The target is a helix-turn-helix protein from Micromonospora, possibly a single domain of it.

Target sequence: MTQPATLTEVVLGEIRAEMGRQKMTGRAVAEAMGVTHVYVSRRLSGTVPLTLADLDRIAVALSVPVTDLFPRQMASAA

Starting antibody Fv, numbered sequentially along each chain: VH: QVQLVQSGAEVKKPGSSVKVSCKASGDSINDYIISWVRQAPGQGLEWMGGIIPVFGITNYAPKFQDTVTITADKSTNTVYMEMRSLRSEDTAVYYCASVQFTRGGGFYFDPWGQGTLVTVSS VL: QSALTQPASVSGSPGQSITISCTGTSSDIGRYDFVSWYQQHPGKAPKLMIFDVSKRPSGVSNRFSGSKSGNTASLTISGLQVEDEADYYCSSPDHSKRQSVFGGGTKLTVL

Predicted complex (target, then binder):
């Protein structure tokens, strides 16, 4: 049986998909957030866990509501 | 593996409030979504809502939107469900359940807490 | 008023196979392949038996199988045993309601 996906893996997948739709680089996200691109890279790779503040700032950098950074079906569990 | 242990049974009067706890052990609640599901005597399961503790995000079924608050205390690894303005029809067993994600994009509820009976009677 | 429709009861004899249906809509079972099934013995919490329509978690007997066609999911229990006597619930995410929905439950009696 395949191991379940973690919540972080699911959210990171949606962030990457949104960045891809907008052709938005990690450097551009970092610039909008006022952090280094290493900061963003470590969160996007999953090396350092995302915080609520990180998620909010990423949503702002991408000009989307934070709810767009979760798969739609996840709202059916919370 | 996470285990969920709930607080004990409650007897309440109509119009009062109840706060049921759901304590996780074996793992951090920051890695999970926790849903609340109730079951009236002799009835089926009814999803009430849930919380994503690490992000503080909640969602509620509309029926419960105005009377239920779900919160998390990360320091005690515990999720709470508070229901206000209790009525006799709120008599039920209340379960917390952990949400597991599948790689195909789905999810399921596993494990469940043992359930908490809340009896609302005058 | 469950969102998913199940028969109220089904019965079978030891060794037989039985099937429990779960009918929803295009916003839940018809939209997703994420049906799960739960077994509940009296006084106990529900136990996961099937997820993603047809997959079994570790420790669940291969006598339990799941399938789906259109808006209807099915749980089949083969080689029926006395301990299978329980209530069974289906569940699915619902796209339009942004909720999880459950069936009304089916009481399985083993005669």
């Amino acid at each position: 049986m395949t191991q379940p996906a973690t919540l972080t893996e699911v959210v990171l997948g949606e962030i990457r998909a949104e960045m891809g739709r907008q052709k938005m680089t990690g450097r551009a996200v970092a610039e909008a957030m006022g952090v280094t691109h290493v900061y963003v890279s470590r969160r996007l790779s999953g090396t350092v866990p995302l915080t609520l503040a990180d998620l909010d700032r990423i949503a702002v950098a991408l000009s989307v509501p934070v709810t767009d950074l979760f798969p739609r079906q996840m709202a059916s569990a919370a | 593996q996470v285990q969920l242990v709930q607080s004990g049974a409650e007897v309440k009067k109509p119009g009062s409030s109840v706060k049921v706890s759901c304590k996780a052990s074996g793992d951090s609640i920051n890695d999970y979504i926790i849903s609340w599901v109730r079951q009236a005597p002799g009835q089926g399961l009814e999803w009430m809502g849930g919380i994503i503790p690490v992000f503080g995000i909640t969602n509620y079924a509309p029926k419960f939107q105005d009377t239920v608050t779900i919160t998390a205390d990360k320091s005690t690894n515990t999720v709470y469900m508070e229901m206000r303005s209790l009525r006799s029809e709120d008599t039920a067993v209340y379960y917390c359940a952990s949400v597991q994600f599948t790689r195909g994009g789905g999810f399921y509820f596993d494990p469940w807490g043992q359930g908490t009976l809340v009896t609302v009677s005058s | 008023q469950s969102a998913l429709t199940q028969p109220a009861s089904v019965s079978g004899s030891p060794g037989q196979s039985i099937t429990i249906s779960c009918t929803g809509t295009s916003s839940d079972i018809g939209r997703y392949d994420f049906v799960s099934w739960y077994q509940q013995h009296p006084g106990k919490a529900p136990k996961l038996m099937i997820f993603d329509v047809s997959k079994r978690p570790s420790g669940v007997s291969n006598r339990f199988s799941g399938s789906k066609s259109g808006n209807t999911a099915s749980l089949t229990i083969s080689g029926l045993q006395v301990e299978d006597e329980a209530d069974y619930y289906c569940s699915s995410p619902d796209h339009s309601k942004r909720q999880s929905v459950f069936g009304g439950g089916t009481k399985l009696t083993v005669l």

All structures and binding effects described here are computed predictions, not laboratory measurements.

If the binder undergoes light P93G and S100Q, its complex with the target is predicted to form less readily. In the reference, the best design so far, both residues sit in CDR-L3. Pro93 grazes target Ser76, while Ser100 hydrogen-bonds to that residue's backbone. A longer side chain and a looser loop may upset this close fit, though the variant's placement is too uncertain to tell.

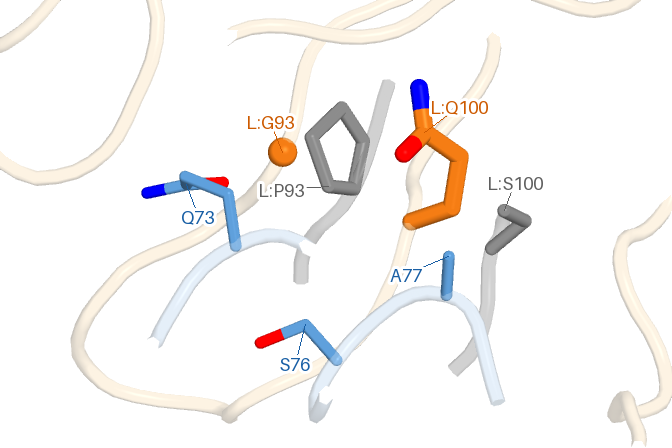
Light S100Q and P93G near target Gln73, Ser76 and Ala77, with old side chains gray, new ones orange and target residues blue. In every panel, a dashed line is a polar contact in that particular model; the text counts only contacts that most of the models share.

For the binder carrying heavy I33V, heavy T58P and light I29S, predicted association is disfavored relative to the reference. Heavy Ile33, in CDR-H1, rests against the target's terminal Ala77 and Ala78. Heavy Thr58 only brushes Ala78, and light Ile29 has no lasting contact. No dependable pose emerges, and the loss cannot be assigned to one edit.

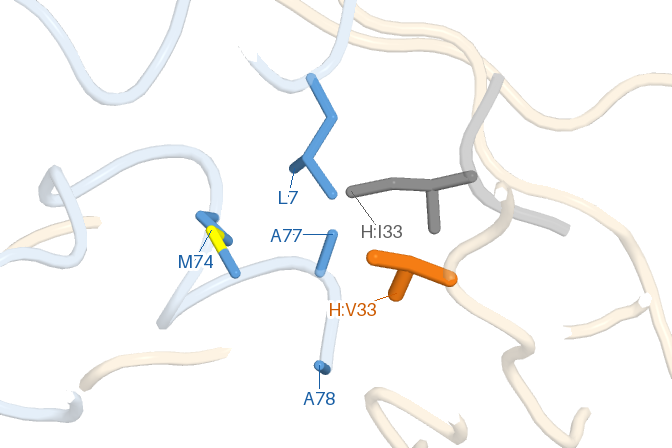
Heavy I33V with target Leu7, Met74, Ala77 and Ala78.

If you make heavy F55S, predicted binding goes down. The CDR-H2 phenylalanine lies against a hydrophobic patch of target Leu52, Leu55 and Phe70. Small, polar serine cannot cover the same surface, and the model no longer settles on a pose. The starting arrangement seems to depend on this ring.

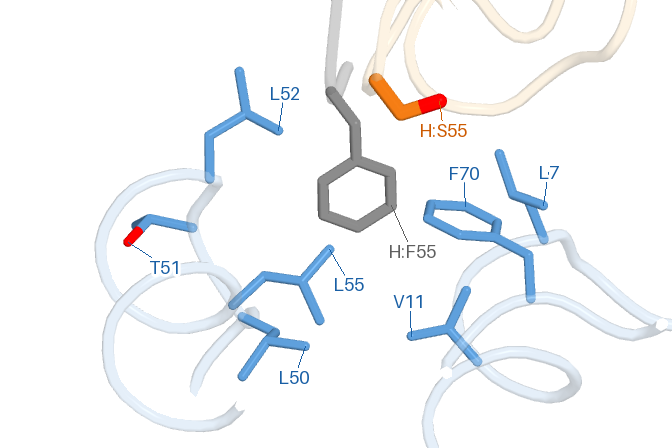
Heavy F55S beside target Leu52, Leu55 and Phe70.

The light S100E variant seems, in the prediction, to bind far less strongly than the reference. Serine hydrogen-bonds to the backbone of target Ser76, whereas glutamate yields no reliable complex. A carboxylate is costly to bury and cannot donate a hydrogen bond to a backbone carbonyl, which may explain the large drop.

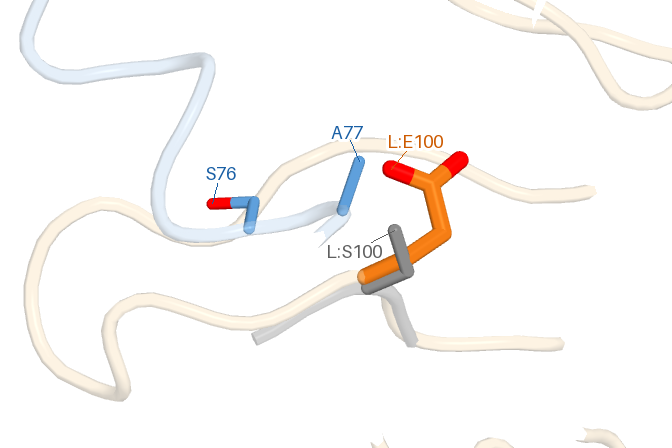
Light S100E laid onto the reference pose, with target Ser76 and Ala77.

With heavy G50S and T58P, the complex is expected to form less readily. Both CDR-H2 positions skim the target's tail, Gly50 at Ala77 and Ala78 and Thr58 at Ala78. Serine adds bulk near that tail and proline restricts the binder's backbone. Either could matter, but the new contacts are unresolved.

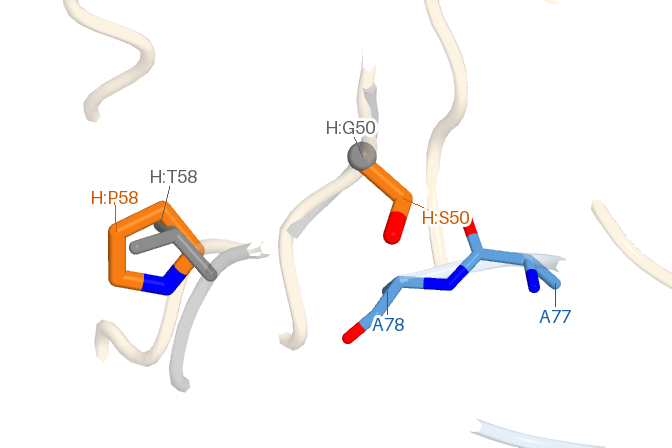
Heavy G50S and T58P laid onto the reference pose, with target Ala77 and Ala78.

For light S100Q alone, modelled association is disfavored. Serine's bonds to target Ser76 give way to an uncertain pose, so this edit can hurt without P93G. With the rest of the starting loop in place, glutamine may be too long for the space.

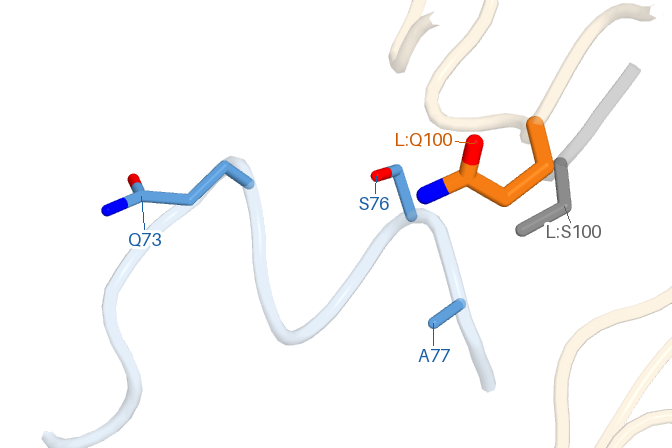
Light S100Q with target Gln73, Ser76 and Ala77.

Make heavy T58W, and computed binding falls. Threonine has only a glancing contact with target Ala78, and the tryptophan variant cannot be placed with confidence. So faint a contact does not explain the loss.

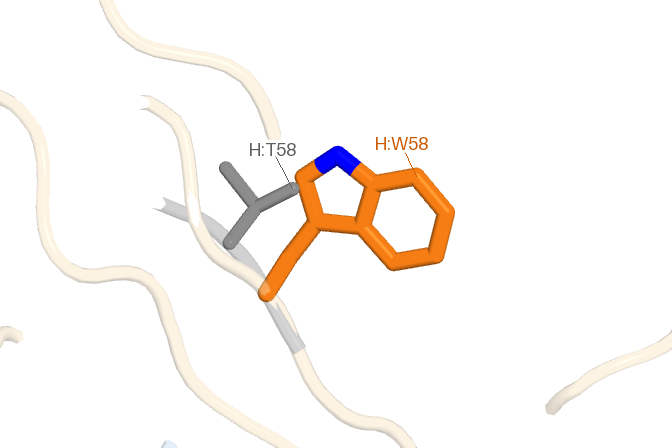
Heavy T58W, with no target residue close enough to draw.

The variant combining heavy I33V, F55S and T58P is predicted to bind less strongly than the reference. It trims side chains that meet both the target's terminal alanines and its Leu52, Leu55 and Phe70 patch, and no clear pose results. F55S already hurts this design by itself, and the other edits do not rescue it.

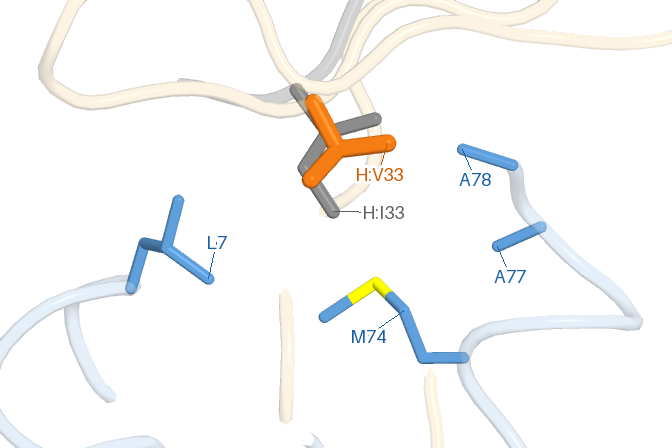
Heavy I33V with target Leu7, Met74, Ala77 and Ala78.

If the binder undergoes heavy G50S, heavy F55S and light S100Q, the complex is predicted to form far less readily. The ring on the target's hydrophobic patch and the serine holding target Ser76 go together, leaving the pose undetermined. Each of those edits is unfavorable alone, so their costs may accumulate. The share of G50S is unknown.

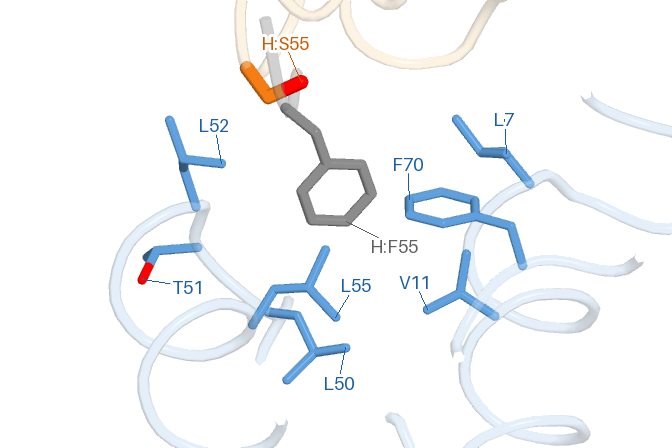
Heavy F55S laid onto the reference pose, with target Leu52, Leu55 and Phe70.

For the binder carrying heavy D31Q, predicted association is on par with the reference. In CDR-H1, aspartate grazes target Leu7, and glutamine grazes both Leu7 and Thr8. Elsewhere, light His95 loses a hydrogen bond to target Arg72. Charge seems to matter little at this peripheral position, and the edit is not kept.

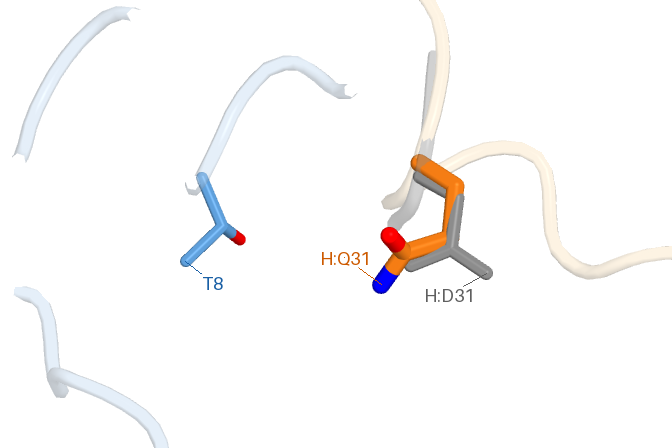
Heavy D31Q beside target Thr8.

If you make light P93G, S96A and S100Q, predicted binding goes up, and this variant becomes the reference. The pose shifts. Where light Ser100 held target Ser76, Gln100 now hydrogen-bonds to the backbone of target Gln73 and lies against Met74. Light Gly93 brushes target Gln73, and light Ala96 brushes Arg72, where serine had no steady contact.

The heavy chain changes partners too. Its Ile33 trades target Ala77 for Leu7, its Ile57 gains Ala75, and its Asn59 bonds to the Gln73 backbone. Heavy Ser35 and Trp47 release target Ala77 and Ser76, respectively. The grip thus moves from the very tail toward the short helical stretch at target Arg72 to Met74. Only S96A separates this variant from the first, so it tips the balance in this combination, although its faint contact does not explain how.

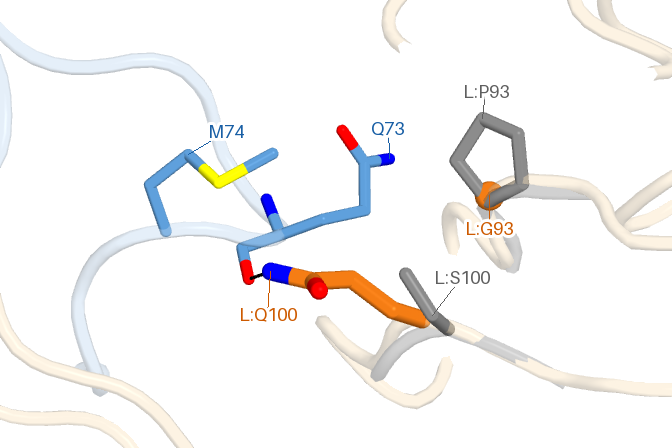
Light S100Q and P93G with target Gln73 and Met74, the old binder laid onto the new pose.

The light F34V variant appears, by computation, to bind far less strongly than the new reference. Phe34, in CDR-L1, has only marginal contact with target Gln73, yet valine leaves no convincing pose. The ring may support neighboring binder loops, since its direct contact hardly accounts for such a loss.

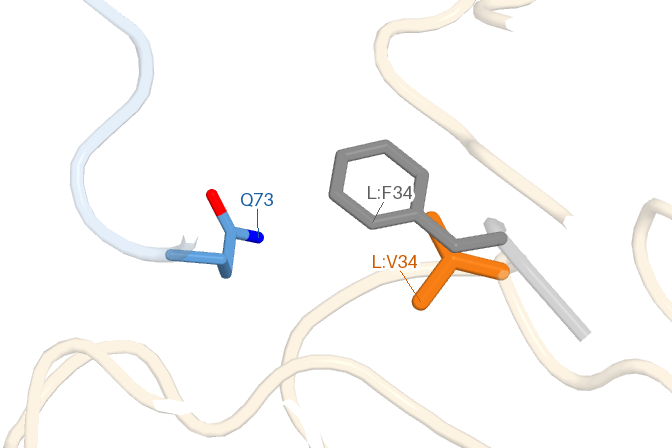
Light F34V beside target Gln73.

With light Q100A, the complex is expected to form far less readily. Alanine has neither glutamine's hydrogen-bonding amide nor its reach toward target Gln73 and Met74, and the pose becomes uncertain. Glutamine, a liability in the starting loop, now appears central to the shifted interface.

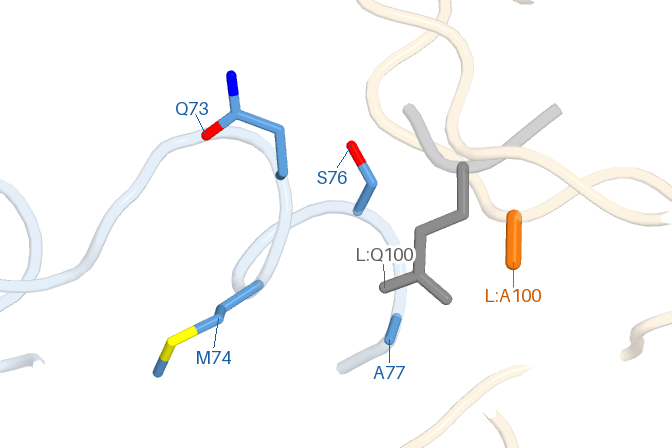
Light Q100A with target Gln73, Met74, Ser76 and Ala77.

For the binder carrying heavy N30Y, T102V and R103H, modelled association is strongly disfavored. Heavy Asn30 and Thr102 merely skim target Leu7 and Ala5, respectively. Heavy Arg103, in CDR-H3, lies against target Ala5 and forms a salt bridge with Glu9. Shorter, mostly neutral histidine is a poor substitute for that pairing. This is a plausible cause, but the edits are not separated and no firm pose remains.

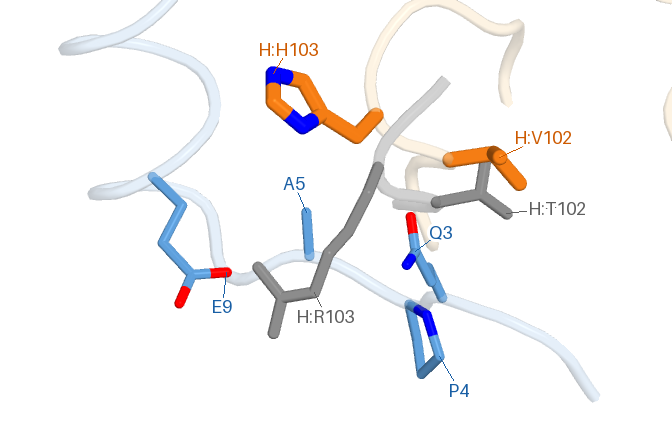
Heavy R103H and T102V with target Gln3, Pro4, Ala5 and Glu9.

If you make heavy G50S alone, predicted binding rises, and the edit is carried forward. In the shifted pose, glycine has no stable target contact, while serine just reaches target Met74. It may fill a little space beside the methionine. The earlier variants containing it were built on the starting design, where the target's tail lay close to this position.

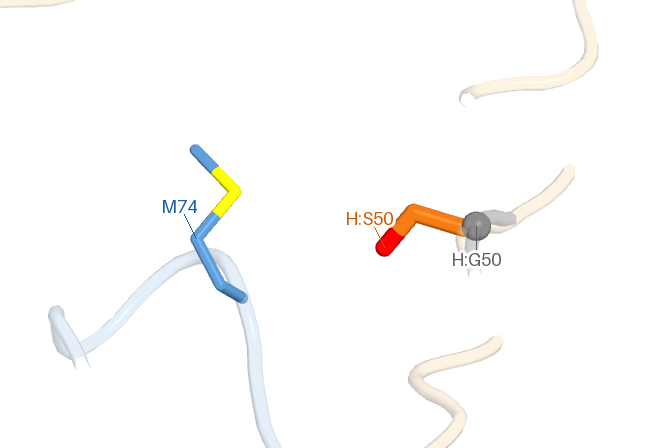
Heavy G50S beside target Met74.

The variant with heavy I33V and F55S is predicted to bind more strongly than the reference, and replaces it. Heavy Val33 keeps isoleucine's contact with target Met74 but gives up Leu7, which heavy Phe101 picks up. Heavy Ser55 only grazes target Leu52 and Phe70, where phenylalanine had fitted closely.

Both edits appeared in weaker variants of the starting design. With the grip now centered on target Met74, the ring may be dispensable, and smaller side chains may let CDR-H3 settle against Leu7. Neither edit is tested alone in this setting, so the gain belongs to the pair.

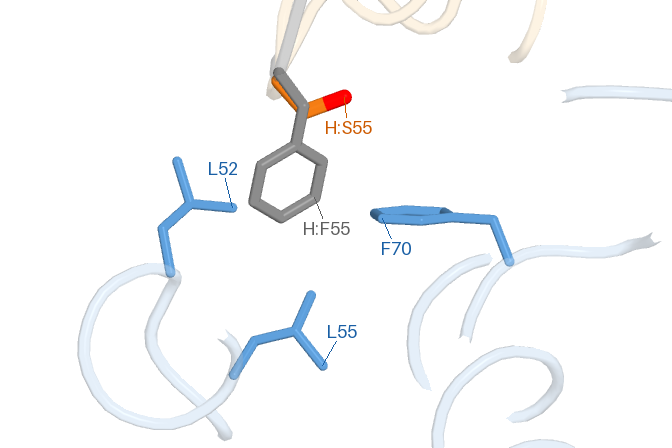
Heavy F55S with target Leu52, Leu55 and Phe70.

If the binder undergoes heavy V54Q, T58L and Q100A, its complex is predicted to form far less readily. Heavy Val54 brushes target Leu7 and Leu52, and heavy Thr58 skims Met74 to Ser76. Heavy Gln100, in CDR-H3 and distinct from light Gln100, grazes target Pro4. These weak contacts do not explain the large drop, and the variant has no trustworthy pose.

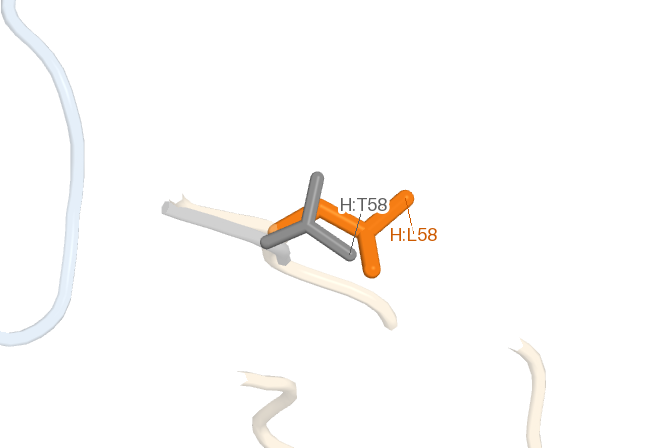
Heavy T58L laid onto the reference pose, with no target residue close enough to draw.

For the binder carrying heavy V33T, N59L and Y108V, expected association is strongly disfavored. Threonine puts a hydroxyl where heavy Val33 meets target Met74. Leucine cannot make the hydrogen bond from heavy Asn59 to the target's Gln73 backbone. Heavy Tyr108 only brushes target Pro4. A polarity mismatch around the methionine is plausible, but the pose is unresolved and no single edit can be blamed.

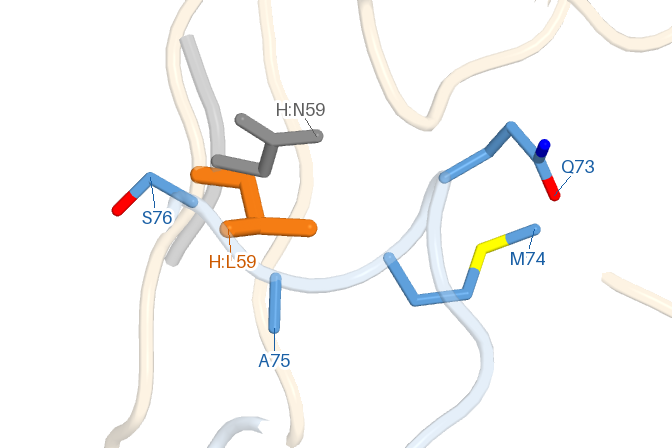
Heavy N59L laid onto the reference pose, with target Gln73, Met74, Ala75 and Ser76.

The best design carries heavy I33V, G50S and F55S with light P93G, S96A and S100Q. It is predicted to bind far better than the start, with moderate confidence in its interface.

Final sequence: VH: QVQLVQSGAEVKKPGSSVKVSCKASGDSINDYVISWVRQAPGQGLEWMGSIIPVSGITNYAPKFQDTVTITADKSTNTVYMEMRSLRSEDTAVYYCASVQFTRGGGFYFDPWGQGTLVTVSS VL: QSALTQPASVSGSPGQSITISCTGTSSDIGRYDFVSWYQQHPGKAPKLMIFDVSKRPSGVSNRFSGSKSGNTASLTISGLQVEDEADYYCSSGDHAKRQQVFGGGTKLTVL

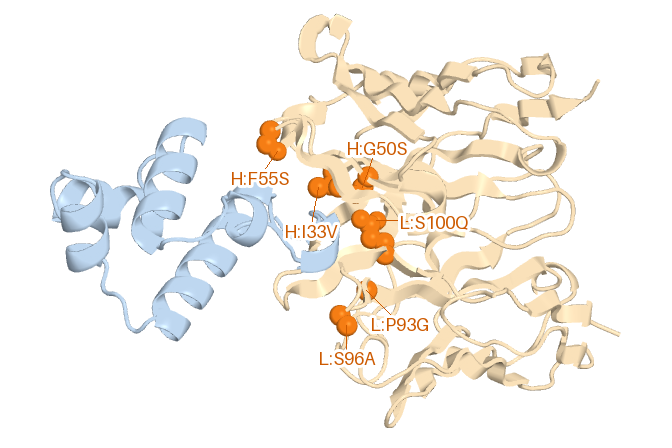
The final complex, with the target pale blue, the binder pale orange and side chains that differ from the start as orange spheres.

The predictions favor a binder that surrounds target Met74 with nonpolar surface, supplied here by heavy Val33, Val99, Phe101 and Phe107. Beside it, they favor neutral amides at heavy 59 and light 100 that can bond to the target's Gln73 backbone. Light Tyr32 and Asp94 also hydrogen-bond to target Gln73, and light His95 holds Arg72.

Near the target's N-terminus, the favored arrangement has an aromatic at heavy 101, covering Leu7 and Val10 while its backbone pairs with Ala5, and an arginine at heavy 103 facing Glu9. Aliphatic side chains at heavy 52 and 57 cover target Phe70.

The predictions argue against shrinking light Phe34 or, in the shifted pose, light Gln100, and against glutamate at light 100 in the starting loop. Every variant replacing heavy Thr58 fares worse, as do the combinations removing heavy Arg103 or Asn59. Small residues at heavy 33, 50 and 55 are favored only after the CDR-L3 edits shift the pose, so an edit rejected in one arrangement can deserve another try in the next.